# Mutating a nanobody against a HicA family toxin

The target is a HicA family toxin from a type II toxin-antitoxin system of Actinomycetes, and the binder is a 123-residue nanobody.

Target sequence: MPVLVMAPLTSATMGEQWPSLRGRRMRAILERLCGDPVRREGSHCTFRSPKTGELFTFAYHDNREIRGHMVRRILVVDVGLKTEEARREAR

Starting nanobody: QVQLQESGGGLVQAGGSLRVSCAASGRDSRLPVMAWFRQAPGKEREFLAAMLIVGTKYYGDSVRGRFTISRDYAKNSVDLQLDGLRPEDTAVYYCAAQRKPKNPREEKKYDYWGQGTQVTVSS

The predicted pose of the binder on its target:
Amino acid sequence: MPVLVMAPLTSATMGEQWPSLRGRRMRAILERLCGDPVRREGSHCTFRSPKTGELFTFAYHDNREIRGHMVRRILVVDVGLKTEEARREAR
Amino acid sequence: QVQLQESGGGLVQAGGSLRVSCAASGRDSRLPVMAWFRQAPGKEREFLAAMLIVGTKYYGDSVRGRFTISRDYAKNSVDLQLDGLRPEDTAVYYCAAQRKPKNPREEKKYDYWGQGTQVTVSS
Repeated sequence: MPVLVMAPLTSATMGEQWPSLRGRRMRAILERLCGDPVRREGSHCTFRSPKTGELFTFAYHDNREIRGHMVRRILVVDVGLKTEEARREAR
Repeated sequence: QVQLQESGGGLVQAGGSLRVSCAASGRDSRLPVMAWFRQAPGKEREFLAAMLIVGTKYYGDSVRGRFTISRDYAKNSVDLQLDGLRPEDTAVYYCAAQRKPKNPREEKKYDYWGQGTQVTVSS
């Protein structure tokens, strides 16, 4: 049986994960990038994408963490930043 | 405190080209909207172009097709390429920025302004 030797993952592969953000922090980022929400209902804020003009809704609780893959998805897909720009905004 | 510094102005002959640049520096200087205005003597300040950090661009009607706005995210700067210049393009060109996206065409909606750079187009 050939021995499968797994190469160690590079720091770029492992260290390129996106930070988790608290809901308050994420809302502040969205307000800076998109402007004031067009609607607020409880824990839901609706923003207009500065890229597409489409509405998207962000649900948050101040102290709850939003996982990094969702941070990336919101900033890249909903807001419309390129990946590197989105990473800089999330720092 | 955000500071905006324009550069690239000067004297150019009619039909010529110039590129003006605006660098933003200071705390929280990665601004979602950066824009160019100009003001000729005795006239109101005129909107030329704006670019959002997400890449969306807006142009004033009088310069559509002749001027091109671009942003360099790494340099935190916005440029305006001025082509087909005419003597009536002679003005002070101002960089401006918004801390939050608002109507990009309205001068009163901008939070930060540079000191301007003179562009003079001779016949």

The site on the target combines helix residues E31, R32, L33, C34, V79, E85, R88 and E89 with loop residues G35, D36, P50, K51, G80 and L81. Every structure and outcome here reflects a computer prediction of the interface, not a laboratory measurement.

In the starting design, CDR1 meets the target's R32 and R88, CDR2 lies against its P50, K51 and V79 to L81, and CDR3 reaches its L33, C34 and D36. The nanobody's framework residue Y73 rests on the target's E85.

All mutations are in the nanobody, numbered sequentially along the chain rather than by an antibody scheme. Each mutant is built from and compared with the reference, the best design so far, which is initially the starting design.

## 1. P32Q and V54D

With P32Q and V54D, does the nanobody become less sticky toward the target? Yes, it is predicted to be much less sticky.

In CDR1, P32 only grazes the target's R32 and L33. In CDR2, V54 nestles among the target's P50, K51, V79, G80 and L81, and hydrogen-bonds to K51 through the backbone. The mutant has no reliable pose. Burying a charge in that largely nonpolar patch is probably costly, though glutamine may contribute too.

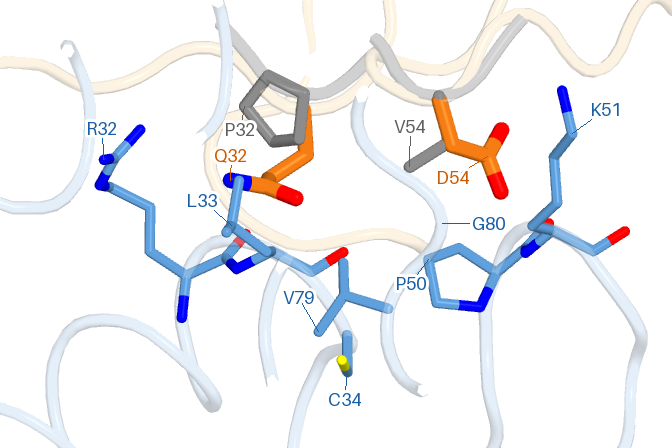
V54D and P32Q laid onto the reference pose near the target's R32, L33, P50 and K51, with old side chains gray, new ones orange and target residues blue. These views use one predicted model apiece and draw its polar contacts as dashes; some don't hold up in repeat predictions, and the text doesn't count them.

## 2. P32L, V54I and P101R

Should P32L, V54I and P101R go into affinity maturation? No; the prediction is that they severely undermine binding.

No convincing complex forms. In CDR3, P101 rests against the target's L33 and C34, nonpolar neighbours that may suit arginine poorly. The other two mutations add bulk, and their effects cannot be separated out.

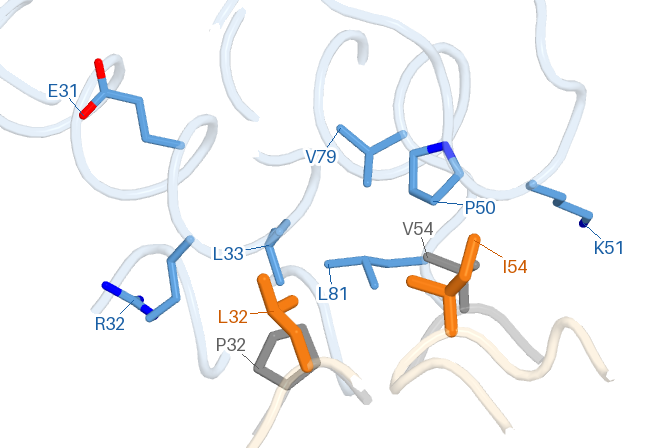
V54I and P32L, with the target's R32, L33, P50, K51 and V79.

## 3. T56V and K100E

Following T56V and K100E, how does the mutant compare with the reference? It is expected to bind far worse.

In CDR2, T56 hydrogen-bonds to the backbone of the target's P50, while K100 in CDR3 forms a salt bridge with the target's D36. Valine lacks the hydroxyl, and glutamate would put acid beside acid. Either could explain why the mutant's placement is uncertain.

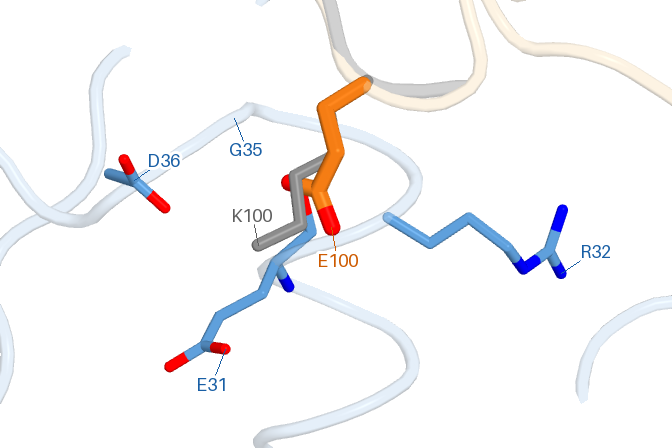
K100E laid onto the reference pose, near the target's E31, R32, G35 and D36.

## 4. I53Y and K100E

Is the mutant with I53Y and K100E a weaker or stronger partner? Much weaker, by prediction.

In CDR2, I53 leans on the target's L81. A large ring may fit poorly there, and the charge facing the target's D36 is again reversed. With no dependable pose, the blame cannot be divided.

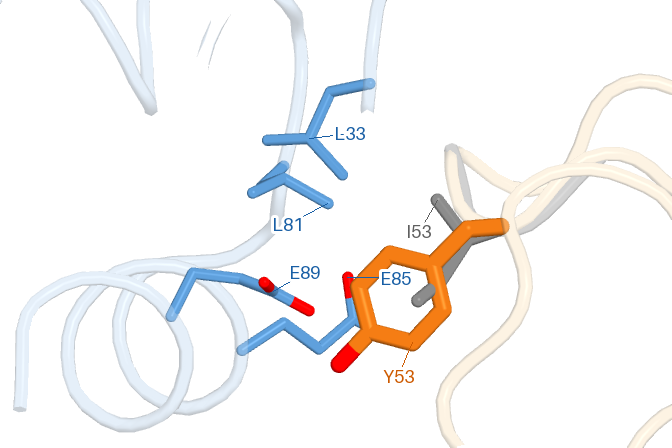
I53Y laid onto the reference pose, near the target's L33, L81, E85 and E89.

## 5. P32D

Does P32D improve binding? No, it is a large predicted regression.

This mutation alone leaves the nanobody without a trustworthy pose, which proline's faint contact with the target's R32 and L33 does not explain. Its ring may hold CDR1 in shape, or a charge may be unwelcome beside the target's L33.

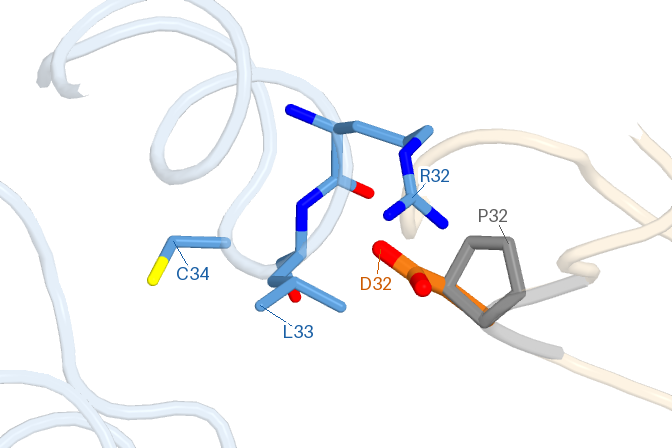
P32D laid onto the reference pose, beside the target's R32, L33 and C34.

## 6. T56V, K100D and P101G

Do T56V, K100D and P101G make the nanobody less sticky? Yes, far less sticky as modelled.

The mutant finds no settled position. It gives up the hydroxyl that bonds to the target's P50, the positive charge that pairs with its D36, and the ring that covers its L33 and C34. Glycine may also loosen CDR3.

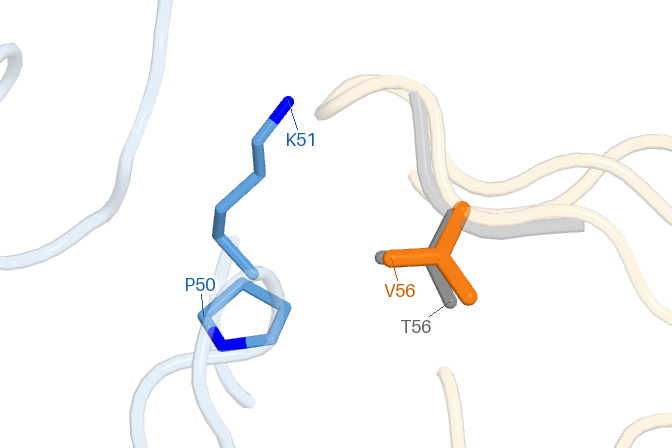
T56V laid onto the reference pose, next to the target's P50 and K51.

## 7. V54T

Does V54T belong in affinity maturation? No; it is predicted to undermine binding badly.

Threonine has nearly the shape of valine, with a hydroxyl in place of one methyl, yet the pose becomes unreliable. This suggests that the patch around the target's P50, V79 and L81 needs a nonpolar occupant, and that matching size is not enough.

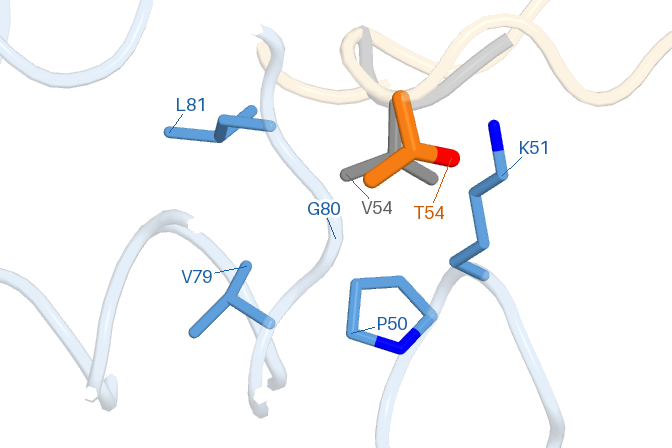
V54T among the target's P50, K51, V79, G80 and L81.

## 8. L52Y and T56L

After L52Y and T56L, how does binding compare with the reference? It is computed to be worse.

In CDR2, L52 lies against the target's P50, whereas Y52 keeps no consistent contact. L56 cannot make threonine's hydrogen bond and only brushes the target's P50 and K51. The nanobody's R30 gains a salt bridge with the target's E85, apparently too little to compensate.

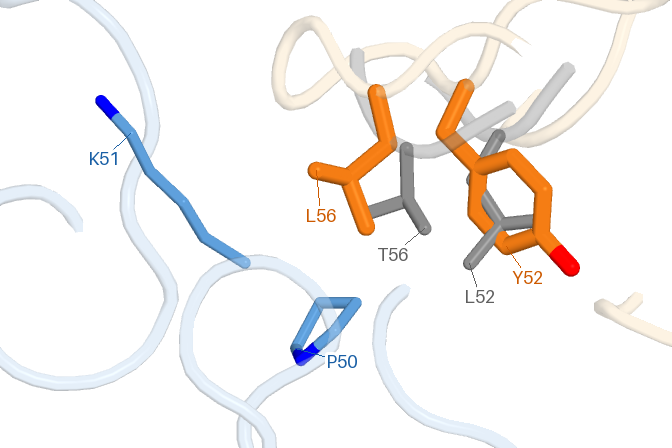
T56L and L52Y, by the target's P50 and K51.

## 9. V54W and T56D

Do V54W and T56D give a weaker or stronger partner? A far weaker one, the prediction indicates.

No credible pose emerges. Tryptophan is probably too large for valine's place between the target's P50 and L81. Aspartate, normally unable to donate a hydrogen bond, is also a poor stand-in for threonine at the target's backbone.

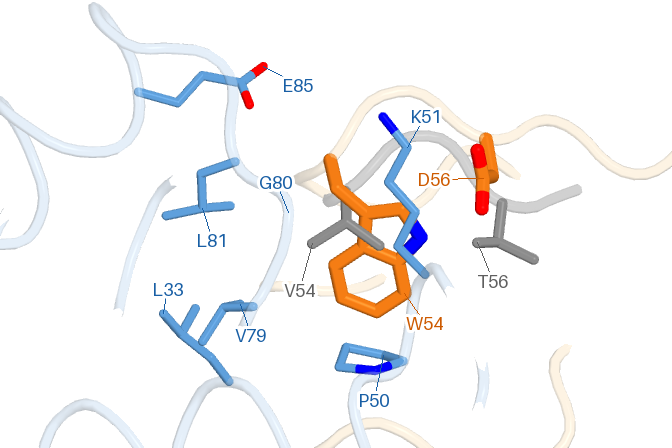
V54W and T56D, with the target's P50, K51, V79, G80 and L81.

## 10. R30Y and P101F

Do R30Y and P101F represent an improvement? Yes, a predicted improvement, and this mutant becomes the reference.

In CDR1, Y30 retains the backbone hydrogen bond to the target's R32 and the contact with its R88, without placing two positive charges together. F101 covers the target's C34, G35 and P50, where proline covered L33 and C34. It also gains a backbone-to-backbone hydrogen bond with the target's R32, plausibly because it has the amide hydrogen that proline lacks. Either mutation could supply the benefit.

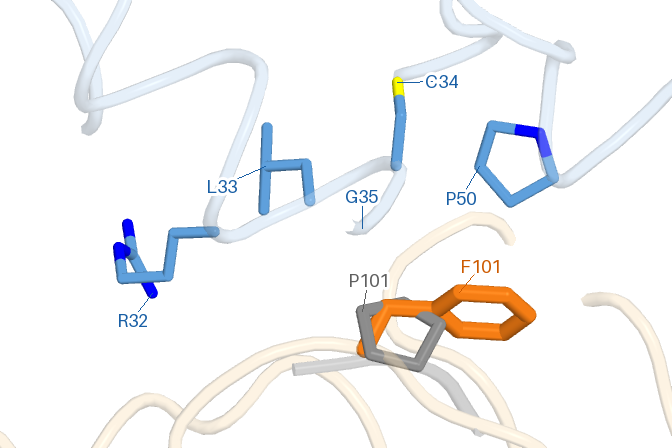
P101F against the target's R32, L33, C34, G35 and P50.

## 11. Y30W, K100M and F101I

With Y30W, K100M and F101I, is the nanobody less sticky? Yes, it is expected to be less sticky.

W30 touches the target's E85 and R88 but lacks the hydrogen bond to its R32. K100, which in this reference lies against the target's R32, becomes an uncharged methionine touching both E31 and R32. I101 keeps the backbone bond but trades the target's C34 and G35 for L33. The new contacts seem not to repay these losses.

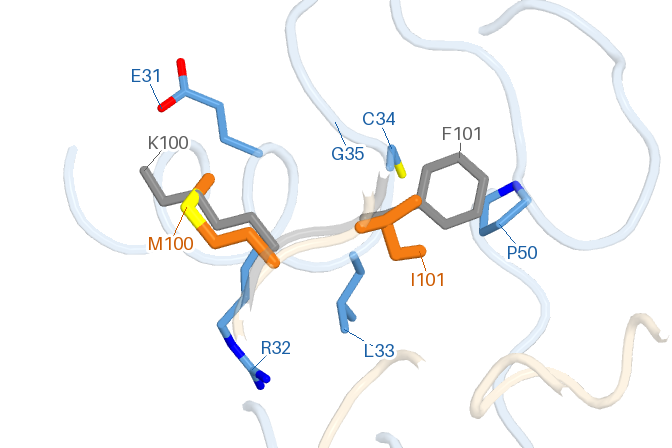
F101I and K100M, with the target's E31, R32, L33, C34 and P50.

## 12. F101L

Should F101L go into affinity maturation? Yes; it boosts predicted binding and joins Y30 in the new reference.

Leucine preserves the backbone bond with the target's R32 and sits on its L33 and C34, giving up G35 and P50. The nanobody's P32 now also settles against the target's L33. The smaller side chain may let CDR1 and CDR3 close around that residue together.

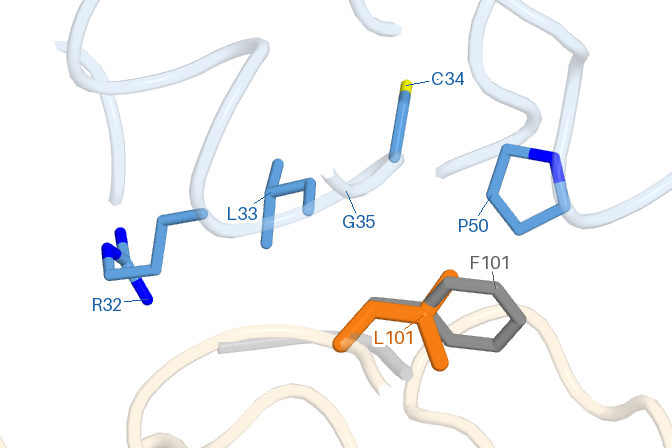
F101L beside the target's R32, L33, C34, G35 and P50.

## 13. L101W

Following L101W, how does the mutant compare with the reference? It binds worse in the prediction.

Tryptophan keeps leucine's contacts and adds the target's G35, but the nanobody's P32 loses its hold on the target's L33. As with phenylalanine, a ring here seems to come at the expense of the neighbouring loop's fit.

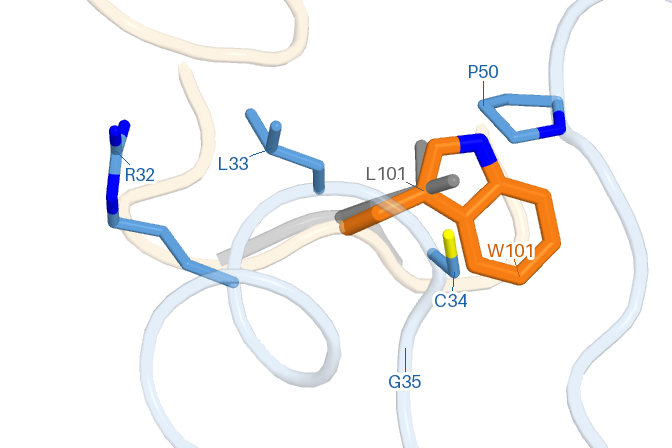
W101 from the L101W mutation, with the target's R32, L33, C34 and G35.

## 14. Y30D

Is the Y30D mutant a weaker or stronger partner? Apparently neither; predicted binding is about the same, and Y30 stays.

Here tyrosine simply rests on the target's R88. Aspartate forms a salt bridge with it and a backbone hydrogen bond to the target's R32, but comes close to the target's acidic E89. The nanobody's Y73 also loses contact with the target's E85. Gains and losses may cancel.

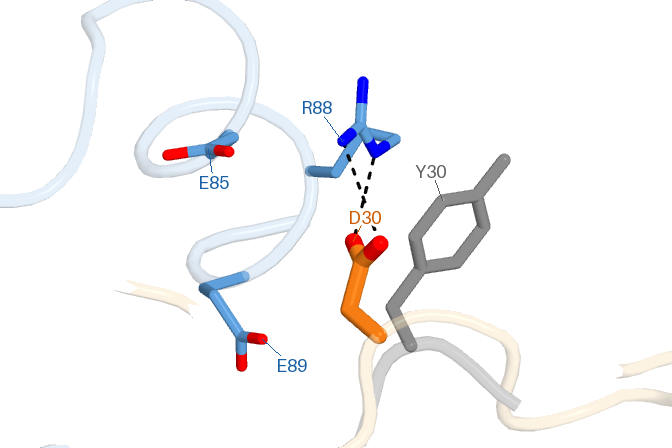
Y30D near the target's E85, R88 and E89.

## 15. I53V and V54W

Are I53V and V54W an improvement? No, they are a steep regression in computed binding.

Valine shortens the side chain that reaches the target's L81, while tryptophan probably overfills the adjacent patch. Both mutants with W54 lack a reliable pose, although neither tests it alone.

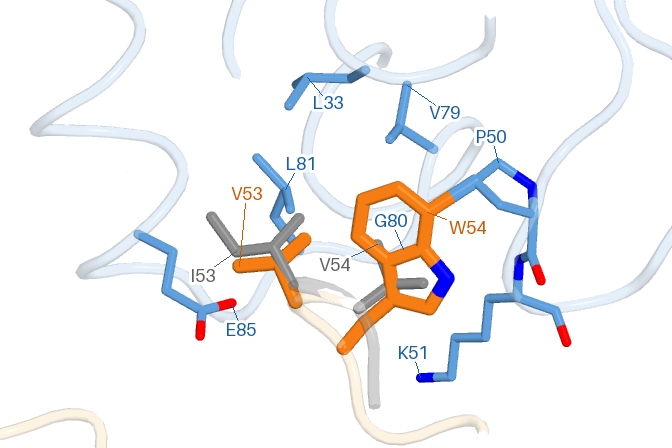
V54W and I53V, with the target's L33, P50, K51, V79 and L81.

## 16. L101I

Does L101I make the nanobody less sticky? Yes, much less so according to the prediction.

Isoleucine makes the same backbone bond with the target's R32 and touches the same L33 and C34, so the contacts do not explain the drop. Branching next to the backbone may strain the loop or spoil the fit.

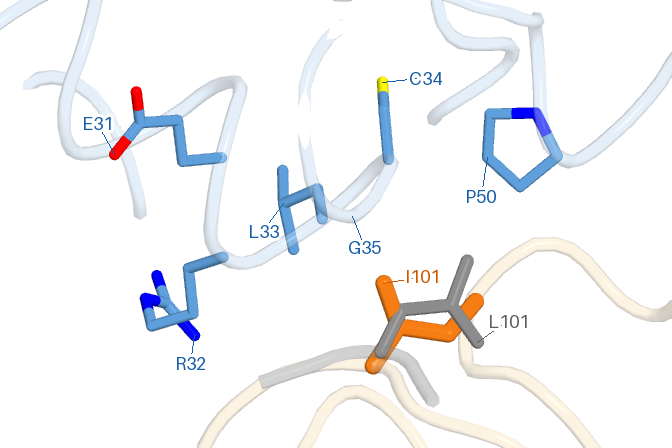
L101I beside the target's R32, L33 and C34.

## 17. Y30V and V54I

Should Y30V and V54I enter affinity maturation? No; they are expected to weaken binding greatly.

V30 gains a backbone hydrogen bond to the target's R32 but leaves its R88. I54 still touches the target's P50, K51 and G80, yet loses V79, L81 and the bond to K51. The nanobody's T56 loses its hydrogen bond too. One extra carbon may displace CDR2, though V54I is not tested alone.

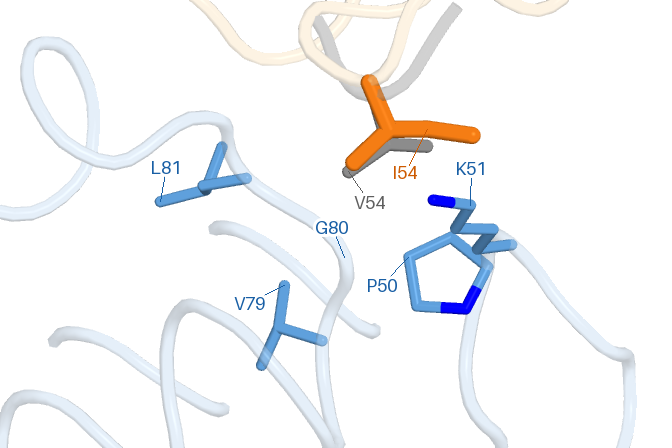
V54I among the target's P50, K51, V79, G80 and L81.

## 18. Y30R, I53M and R99Q

After Y30R, I53M and R99Q, how does the mutant compare with the reference? It is predicted to bind better and becomes the new reference.

Like tyrosine, the restored R30 lies on the target's R88. It adds a salt bridge with the target's E89 and a backbone hydrogen bond to its R32, despite nearing that residue's positive charge. M53 keeps isoleucine's contact with the target's L81. In CDR3, Q99 only skims the target's R32, as arginine did, but dropping the charge may ease repulsion. No single mutation can be credited.

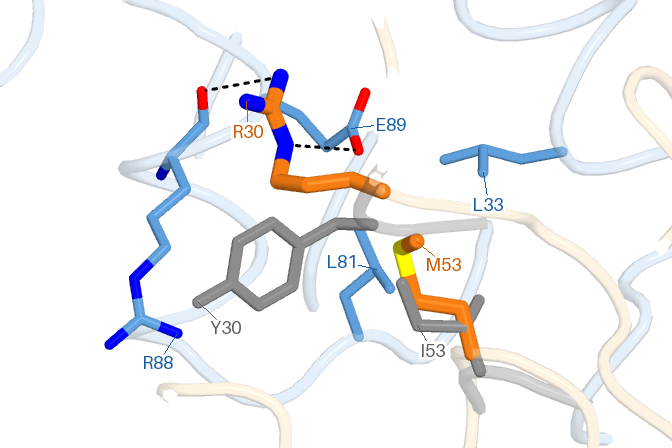
Y30R and I53M, with the target's L33, L81, R88 and E89.

## 19. R30D, T56I and L101Y

Do R30D, T56I and L101Y yield a weaker or stronger partner? A much weaker one, as modelled.

D30 pairs with the target's R88 but faces its E89 with a like charge instead of a salt bridge. I56 touches the target's K51 and forfeits the hydrogen bond to P50. Y101 keeps the backbone bond but shifts from the target's L33 toward G35, while the nanobody's M53 picks up L33. Since aspartate earlier matched tyrosine at position 30, the other two mutations are plausible culprits, though unproven.

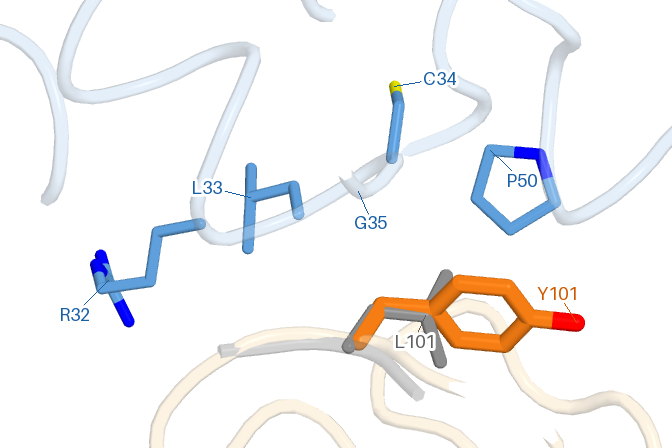
L101Y with the target's R32, L33, C34, G35 and P50.

## What does this target want from a binder?

The best design is mutant 18, which differs from the start by I53M, R99Q and P101L. Its interface is confidently modelled, and its predicted binding is far better than the starting design's.

Final nanobody: QVQLQESGGGLVQAGGSLRVSCAASGRDSRLPVMAWFRQAPGKEREFLAAMLMVGTKYYGDSVRGRFTISRDYAKNSVDLQLDGLRPEDTAVYYCAAQQKLKNPREEKKYDYWGQGTQVTVSS

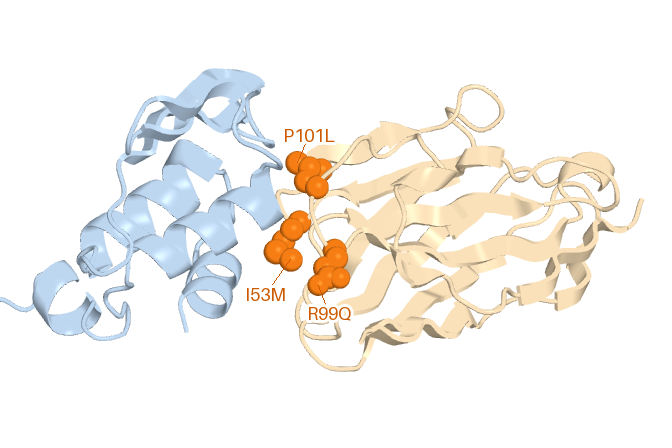
The final complex, with the target pale blue, the nanobody pale orange and side chains that differ from the start as orange spheres.

In CDR2, the predictions favor a small, nonpolar valine at 54, set among the target's P50, K51, V79, G80 and L81. Beside it they favor threonine at 56, bonding to the backbone of the target's P50, and methionine or isoleucine at 53, against its L81. Every mutant altering 54 or 56 fares worse, though only V54T is tested alone.

In CDR3, they favor leucine at 101, which bonds backbone to backbone with the target's R32 and covers its L33 and C34. Lysine at 100 pairs with the target's D36.

In CDR1, they favor keeping proline at 32, against the target's R32 and L33. Position 30 is more tolerant, with tyrosine and aspartate comparable, and the best design uses arginine to reach the target's E89. Framework Y73 completes the interface on the target's E85.

The predictions argue against polarity or extra bulk at 54, losing the hydroxyl at 56, acids at 32 or 100, and isoleucine or aromatic rings in place of leucine at 101.